Scientist: The target is a bacterial vitellogenin domain-containing protein, or possibly one domain of it: MYNYISIQPYKIQQNQYIPCQLPQGNRNYTIVDKNKVDHFVSQKEAALPYLTDILIHSNNETQIVETLHIVNSMLDNGVKGIEKMYPVLSRFNNTTSPNIQTYLAGIYRKTQVPDAFGPLIKMLIQNSIRPQTSNFDPNEEIGGAILSYISDRFKNQPQK

The starting design is a 63-residue minibinder: MFFSLYSPRFRRYLRRRIKNDEERDFFLAVYDELYPFFEENGGFTEEEALRVLYFLFRLVKRR

A model of the two together, with the target as the first chain:
């Protein structure tokens, strides 16, 4: 059981929102305060219990998406230990939210947790049987994550 | 023309019908990696599995 750790929130400048940029595509962006992202990235693994607590208890899609965005940014900045969050992240494997699916797939792509491979395939299939109603297609990120698990056999090229 | 993905006939069909070596090798390799998962999870129809394979192929061709 983790100790309950309260991470001091940083006072955030509201006019400096920058989305977490994944590779260009048809994704819908969630605006996240850059200073808030930088704050959690700077705390590295010490922030993980706080972010995990949010993912366990939140039912607010905006809060969930923001938290997954922050986790993606932490991975992009080399923060370690995020693969250990898989039991909590797996709570969202059956979501129908395109934003949650997109950021979740990004985390699975970067952490390569073996248990996420099946869920990624199921997400892709579930999305294929219902019409896309948003301006973006989460299957671009989900498909990319699936391919990253297979990458050595299919000439996967690094994202740069 | 497609056969069941759980049938060796589908693998043979891909090998015979796709003339481009790179394209054929990709489809066969992806099929071989995904086949155990489709078999173990048994709930996917042939059409669903084909949609996955087709989508992944399109994604690779765009890279």
């Amino acid at each position: 059981m983790y100790n309950y750790i309260s991470i001091q929130p940083y006072k955030i400048q509201q006019n400096q929102y920058i989305p977490c940029q994944l590779p260009q595509g048809n994704r819908n962006y969630t605006i996240v305060d850059k200073n808030k992202v930088d704050h959690f990235v700077s705390q590295k693994e010490a922030a993980l219990p706080y972010l995990t607590d949010i993912l366990i208890h939140s039912n607010n899609e905006t809060q969930i998406v923001e938290t997954l965005h922050i986790v993606n940014s932490m991975l992009d900045n080399g923060v370690k230990g995020i693969e250990k969050m898989y039991p909590v992240l797996s709570r969202f494997n059956n979501t129908t939210s395109p934003n949650i699916q997109t950021y979740l797939a990004g985390i699975y792509r970067k952490t390569q947790v073996p248990d996420a491979f099946g869920p990624l395939i199921k997400m892709l299939i579930q999305n294929s049987i219902r019409p896309q109603t948003s301006n973006f297609d989460p299957n671009e990120e989900i498909g990319g994550a699936i391919l990253s698990y297979i990458s050595d056999r299919f000439k996967n090229q690094p994202q740069k | 023309m497609f056969f069941s993905l759980y049938s060796p006939r589908f693998r043979r069909y891909l090998r015979r019908r796709i003339k481009n070596d790179e394209e054929r090798d990709f489809f066969l390799a992806v099929y071989d990696e995904l086949y155990p998962f489709f078999e173990e999870n048994g709930g996917f129809t042939e059409e669903e599995a084909l949609r996955v394979l087709y989508f992944l192929f399109r994604l690779v061709k765009r890279r």

Where do they meet?

Colleague: On a helical, largely hydrophobic face of the target. The binder's helix 2 lies against target F117, I121, K122, I150 and F154, while its helix 3 covers target L124, I125, G143, I146 and L147 and forms a salt bridge to E140. All structures and binding effects here are model predictions, with no experiment behind them.

Scientist: What does the swap E48Q do, in the binder's helix 3?

Colleague: Predicted affinity is about unchanged. Glutamate and glutamine both rest against target I125, and with their similar shapes, the charge seems to matter little. The starting design stays.

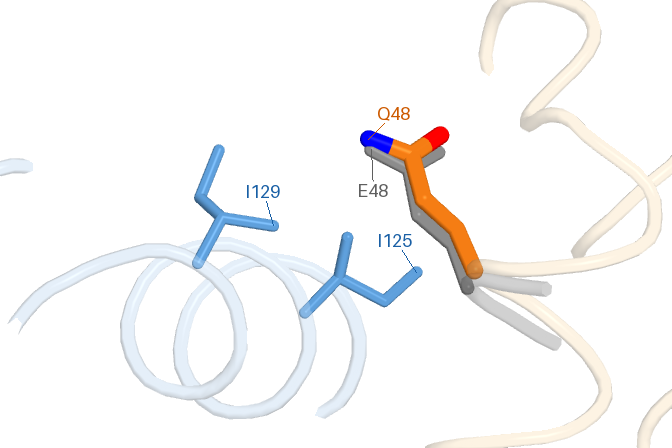
Binder swap E48Q beside target I125 and I129, with the old side chain gray, the new one orange and target residues blue. In every panel, a dashed line is a polar contact in that particular model; a bond that most other predictions lack is treated as absent in the text.

Scientist: And F37W, in helix 2?

Colleague: The calculation favors it. Phenylalanine lies against target G118, I121 and K122, and tryptophan keeps these while also reaching I125. Glycine has no side chain, so G118 plausibly leaves room for a broad ring that covers more hydrophobic surface. This mutant becomes the best design so far, and the next swap is made on it.

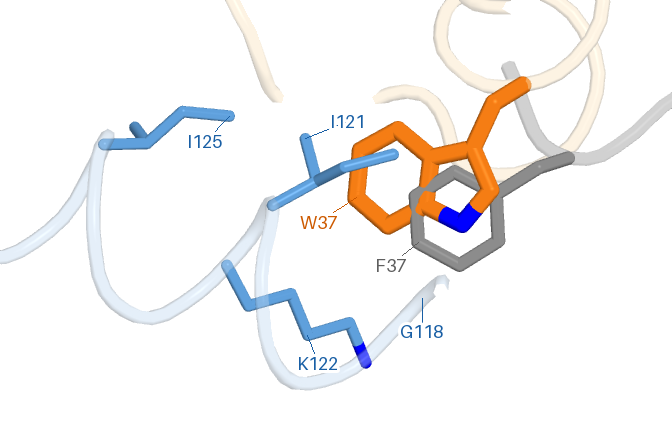
Binder swap F37W with target G118, I121, K122 and I125.

Scientist: What about L59R, in helix 3?

Colleague: The modelled interface deteriorates sharply. Leucine sits on target G143 and L147, and arginine gives these up for a salt bridge with target E140. Binder F26 also loses target L147 and I150. In this mutant, the new charge pair apparently cannot make up for the lost packing. Leucine stays.

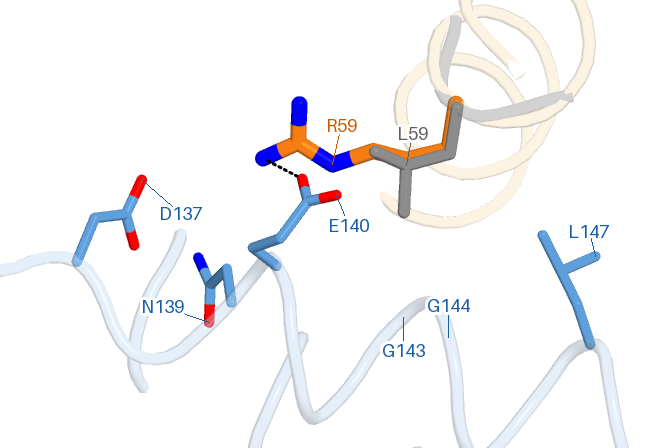
Binder swap L59R near target E140, G143 and L147.

Scientist: How does R62G fare, further along that helix?

Colleague: It scores below the best design so far. Arginine forms a salt bridge with target E140, whereas glycine makes no lasting contact, and the binder shifts. The bridge probably helps hold this end in place, though glycine may also loosen the helix. The swap is dropped.

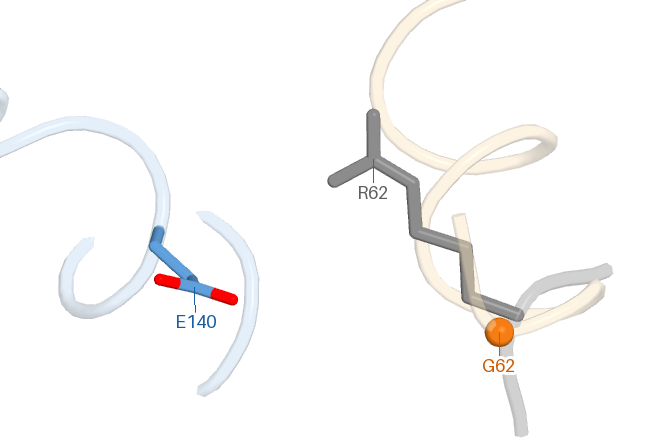
Binder swap R62G with target E140.

Scientist: What happens with L56A, in the middle of helix 3?

Colleague: Predicted affinity decreases steeply. Leucine nestles among target L124, G143, I146 and L147, and with alanine the model cannot place the binder reliably. A lone methyl group would presumably leave this hydrophobic hollow underfilled, so L56 is kept.

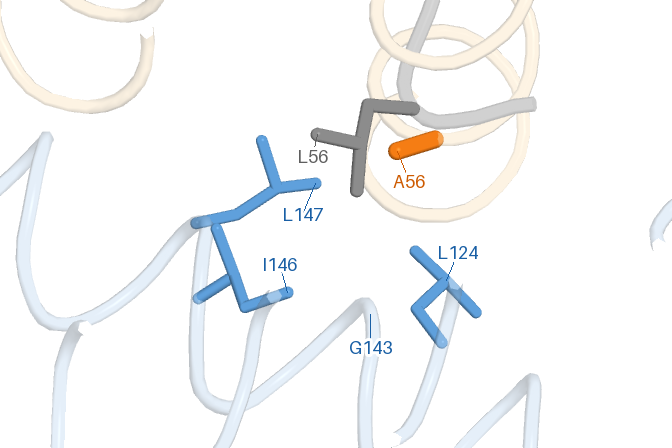
Binder swap L56A, laid onto the earlier design's pose, with target L124, G143, I146 and L147.

Scientist: And its neighbor, with F55V?

Colleague: That is disfavored by the calculation. The ring spans target L124 and N139, while valine reaches only L124. Other contacts rearrange too, and binder E33 loses a salt bridge with target R153. The shorter reach is a likely cause, and phenylalanine stays.

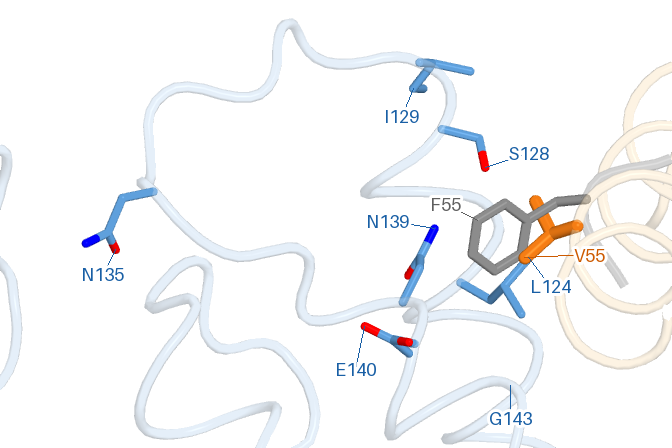
Binder swap F55V near target L124 and N139.

Scientist: Back in helix 2, what does W37L do?

Colleague: It scores far below the best design so far. Tryptophan covers target G118, I121, K122 and I125, but leucine meets only F117. The binder moves, and its F26 comes away from target L147, I150 and S151. Taken with F37W, this suggests that the patch needs a wide, flat side chain. W37 remains.

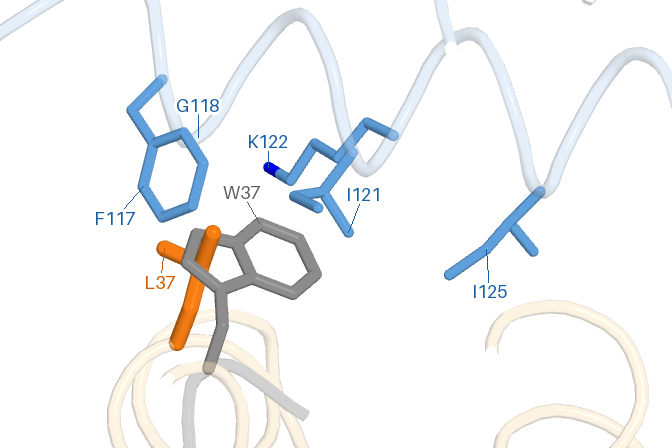
Binder swap W37L with target F117, G118, I121, K122 and I125.

Scientist: What about L56H?

Colleague: It is predicted to be very harmful. Leucine's contacts with target L124, G143, I146 and L147 give way to an uncertain placement of the whole binder. Histidine has bulk, but its flat, polar ring probably suits this greasy hollow poorly. Leucine is retained.

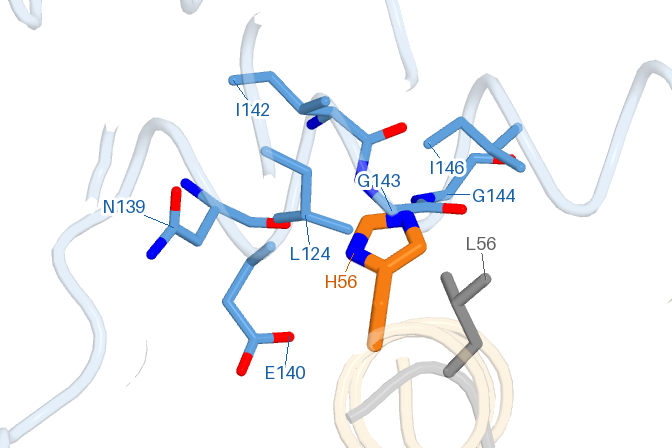
Binder swap L56H, laid onto the earlier design's pose, near target L124, G143 and I146.

Scientist: And R63M, at the binder's C-terminus?

Colleague: Predicted affinity increases. Arginine sits close to target R109, positive against positive, while neutral methionine only grazes target L147. With so little new contact, relief of repulsion is the likelier explanation. This mutant, carrying F37W and R63M, is now the best design so far.

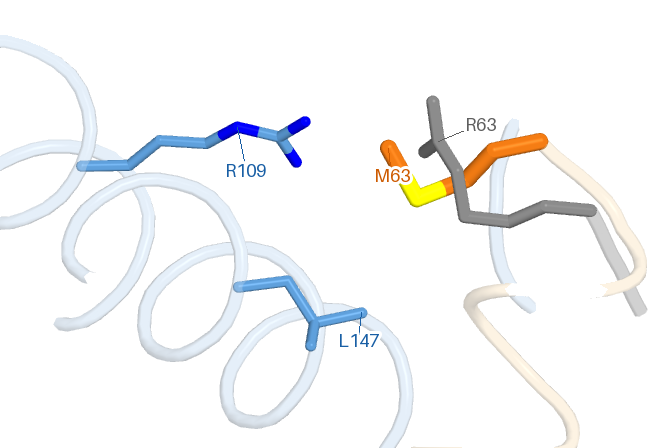
Binder swap R63M with target R109 and L147.

Scientist: What does L59R do on this background?

Colleague: Here it is predicted to be harmless, with no clear gain. Arginine again bridges to target E140, but now it keeps leucine's contacts with G143 and L147 and adds G144. So the position seems to tolerate arginine when the packing survives. The two L59R mutants differ only at binder position 63, so less positive charge nearby may be what allows this. L59 stays.

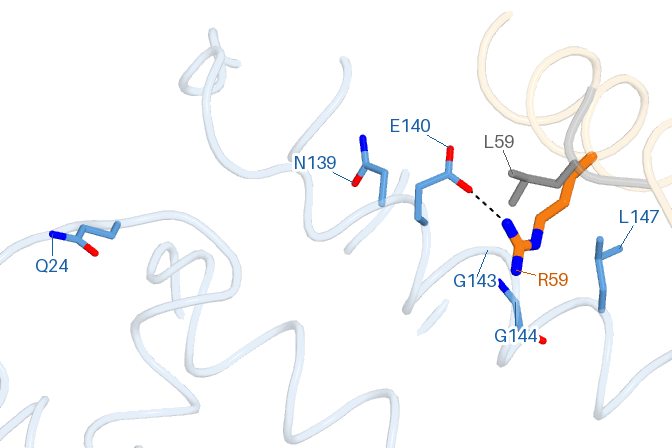
Binder swap L59R on the R63M background, near target E140, G143, G144 and L147.

Scientist: How about A29F, in helix 2?

Colleague: The calculation strongly disfavors it. Alanine sits against target F154, and phenylalanine adds target I150, R153 and Q157, while binder W37 loses target I125. The bulky ring may wedge the helix away from its best fit, so extra contacts need not help. Alanine is kept.

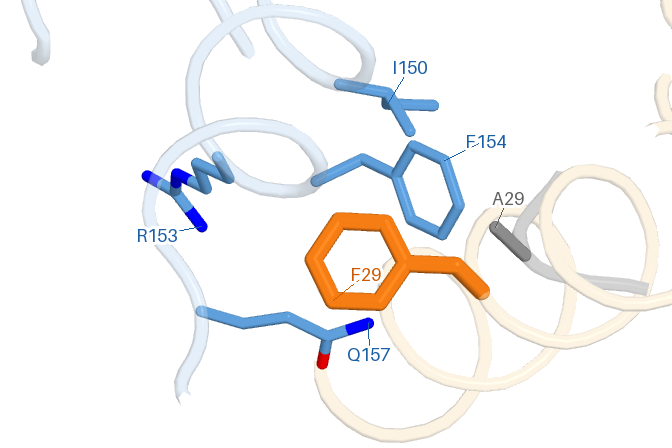
Binder swap A29F with target I150, R153, F154 and Q157.

Scientist: What comes of L56F?

Colleague: A large decrease in predicted affinity. Phenylalanine touches target L124, G143, I146 and L147 just as leucine does, so the contacts do not explain it. Together with alanine and histidine, it suggests that the hollow selects for leucine's size and branched shape as well as its hydrophobicity. L56 stays.

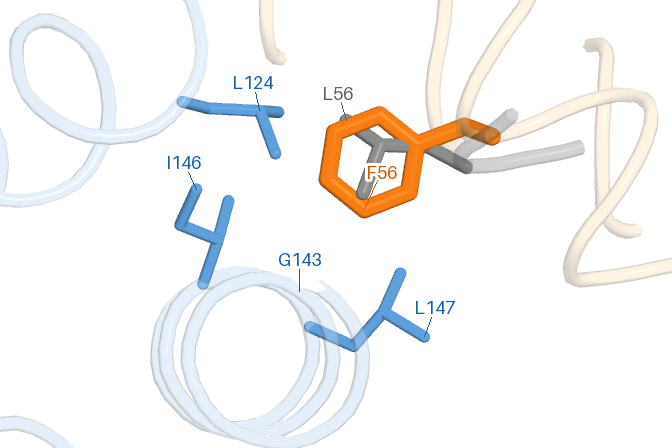
Binder swap L56F with target L124, G143, I146 and L147.

Scientist: And L34F, in helix 2?

Colleague: The modelled interface deteriorates badly. Both side chains lean on target I121, and no change in contacts accounts for the result. A rigid ring might crowd this spot, but that is a guess. The swap is not carried forward.

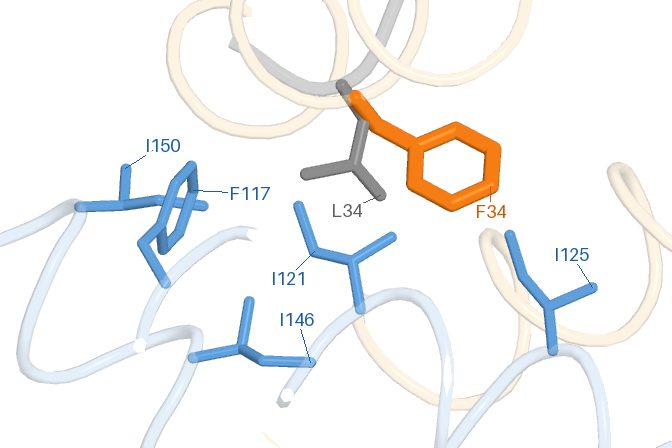
Binder swap L34F near target F117, I121 and I150.

Scientist: What does A29G do?

Colleague: It is predicted to do great harm. Alanine's methyl rests on target F154, which glycine hardly reaches. The binder shifts, its F26 leaving target I150 and S151 and its W37 leaving I125. Glycine also tends to destabilize helices. Given A29F, alanine appears to be a close fit, and it remains.

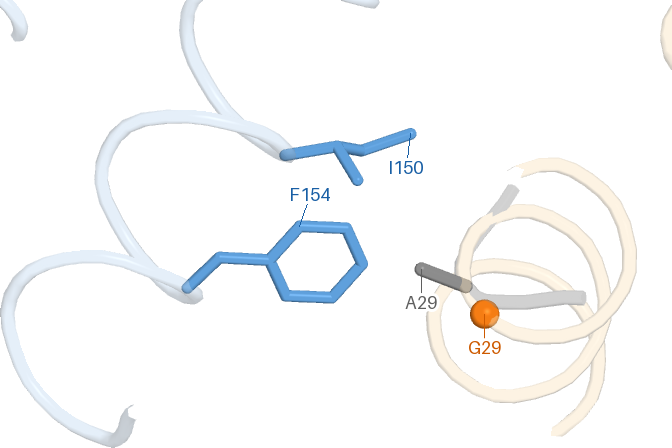
Binder swap A29G with target I150 and F154.

Scientist: What about R51I, in helix 3?

Colleague: This mutant scores well below the best design so far, by a large margin. Arginine only brushes target S128, and isoleucine makes similarly faint contact with L124, S128 and I129. Yet the binder moves, and its F26 and V30 lose target I150. Arginine hydrogen-bonds to the backbone of target S128 in the starting design, so a long polar side chain may suit this edge, but the local contacts explain little. R51 is kept.

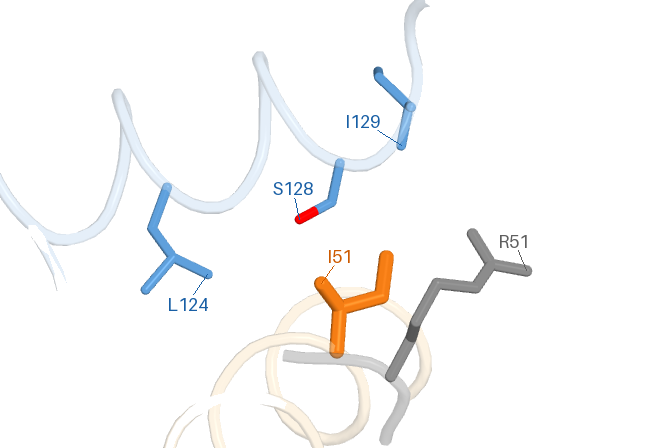
Binder swap R51I with target L124, S128 and I129.

Scientist: And V30T, in helix 2?

Colleague: Predicted affinity decreases. Both residues contact target I150 and have nearly the same shape, but threonine replaces a methyl with a hydroxyl. Placing that polar group against a hydrocarbon side chain is probably the cost, so valine stays.

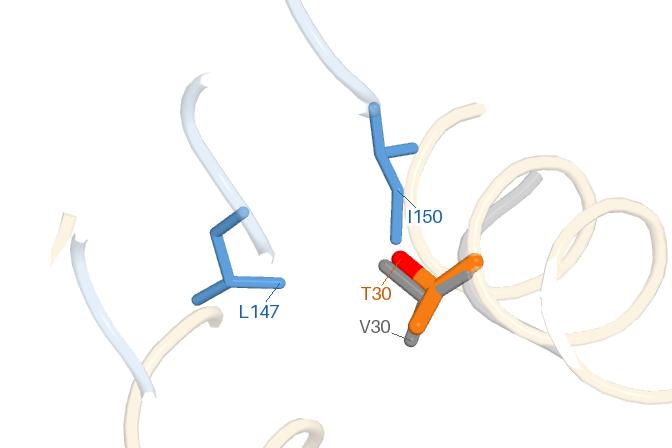
Binder swap V30T with target L147 and I150.

Scientist: How does D25G fare, in the same helix?

Colleague: It is predicted to be roughly neutral. Aspartate lies against target F154, while glycine just skims F154 and Q159. This side chain seems to contribute little, and the design is left as it is.

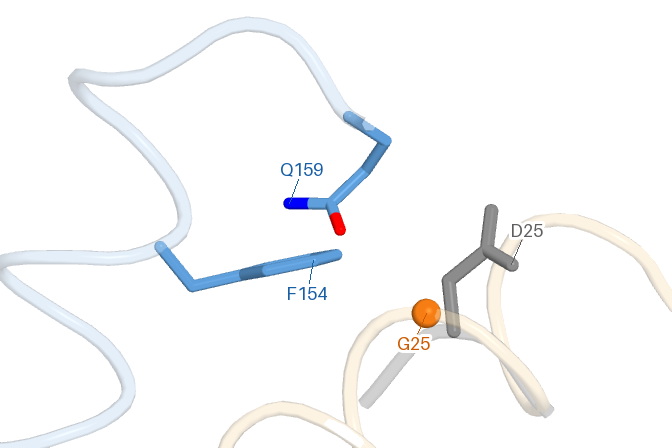
Binder swap D25G with target F154 and Q159.

Scientist: Which design is best overall?

Colleague: The one carrying F37W and R63M. It scores far above the start, and its interface is modelled with confidence. Its sequence is: MFFSLYSPRFRRYLRRRIKNDEERDFFLAVYDELYPWFEENGGFTEEEALRVLYFLFRLVKRM

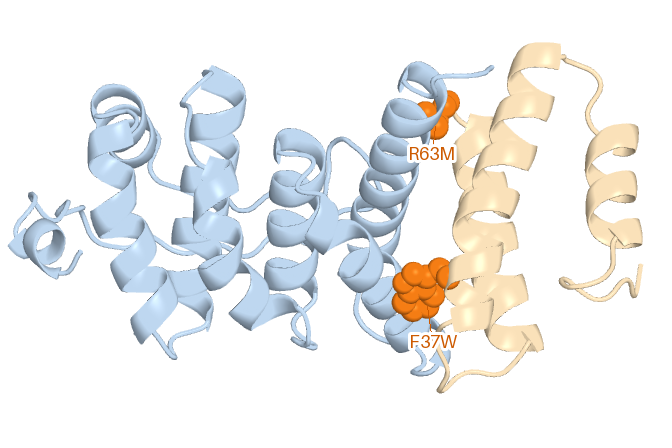
The whole final complex, with the target pale blue, the binder pale orange and the side chains changed by F37W and R63M as orange spheres.

Scientist: So what does this target want from a binder?

Colleague: The predictions favor hydrophobic side chains matched closely to each spot. On the binder's helix 3, that means leucine at 56, in the hollow of target L124, G143, I146 and L147, and an aromatic ring at 55 reaching target N139. Position 59 should keep its packing on target G143 and L147, which leucine does on both backgrounds and arginine on only one. On helix 2, they favor tryptophan at 37 over target G118 and I121, leucine at 34 against I121, valine at 30 against I150 and alanine at 29 against F154.

At the edges, the calculation prefers arginine at binder 62 to pair with target E140, arginine over isoleucine at 51, and neutral methionine at 63, away from a like-charge encounter with target R109. Binder positions 25 and 48 tolerate the swaps tried. It disfavors shrinking binder 37, 55 or 56, putting rings at 29, 34 or 56, using glycine at 29 or 62, and adding polar groups at 30 or 56.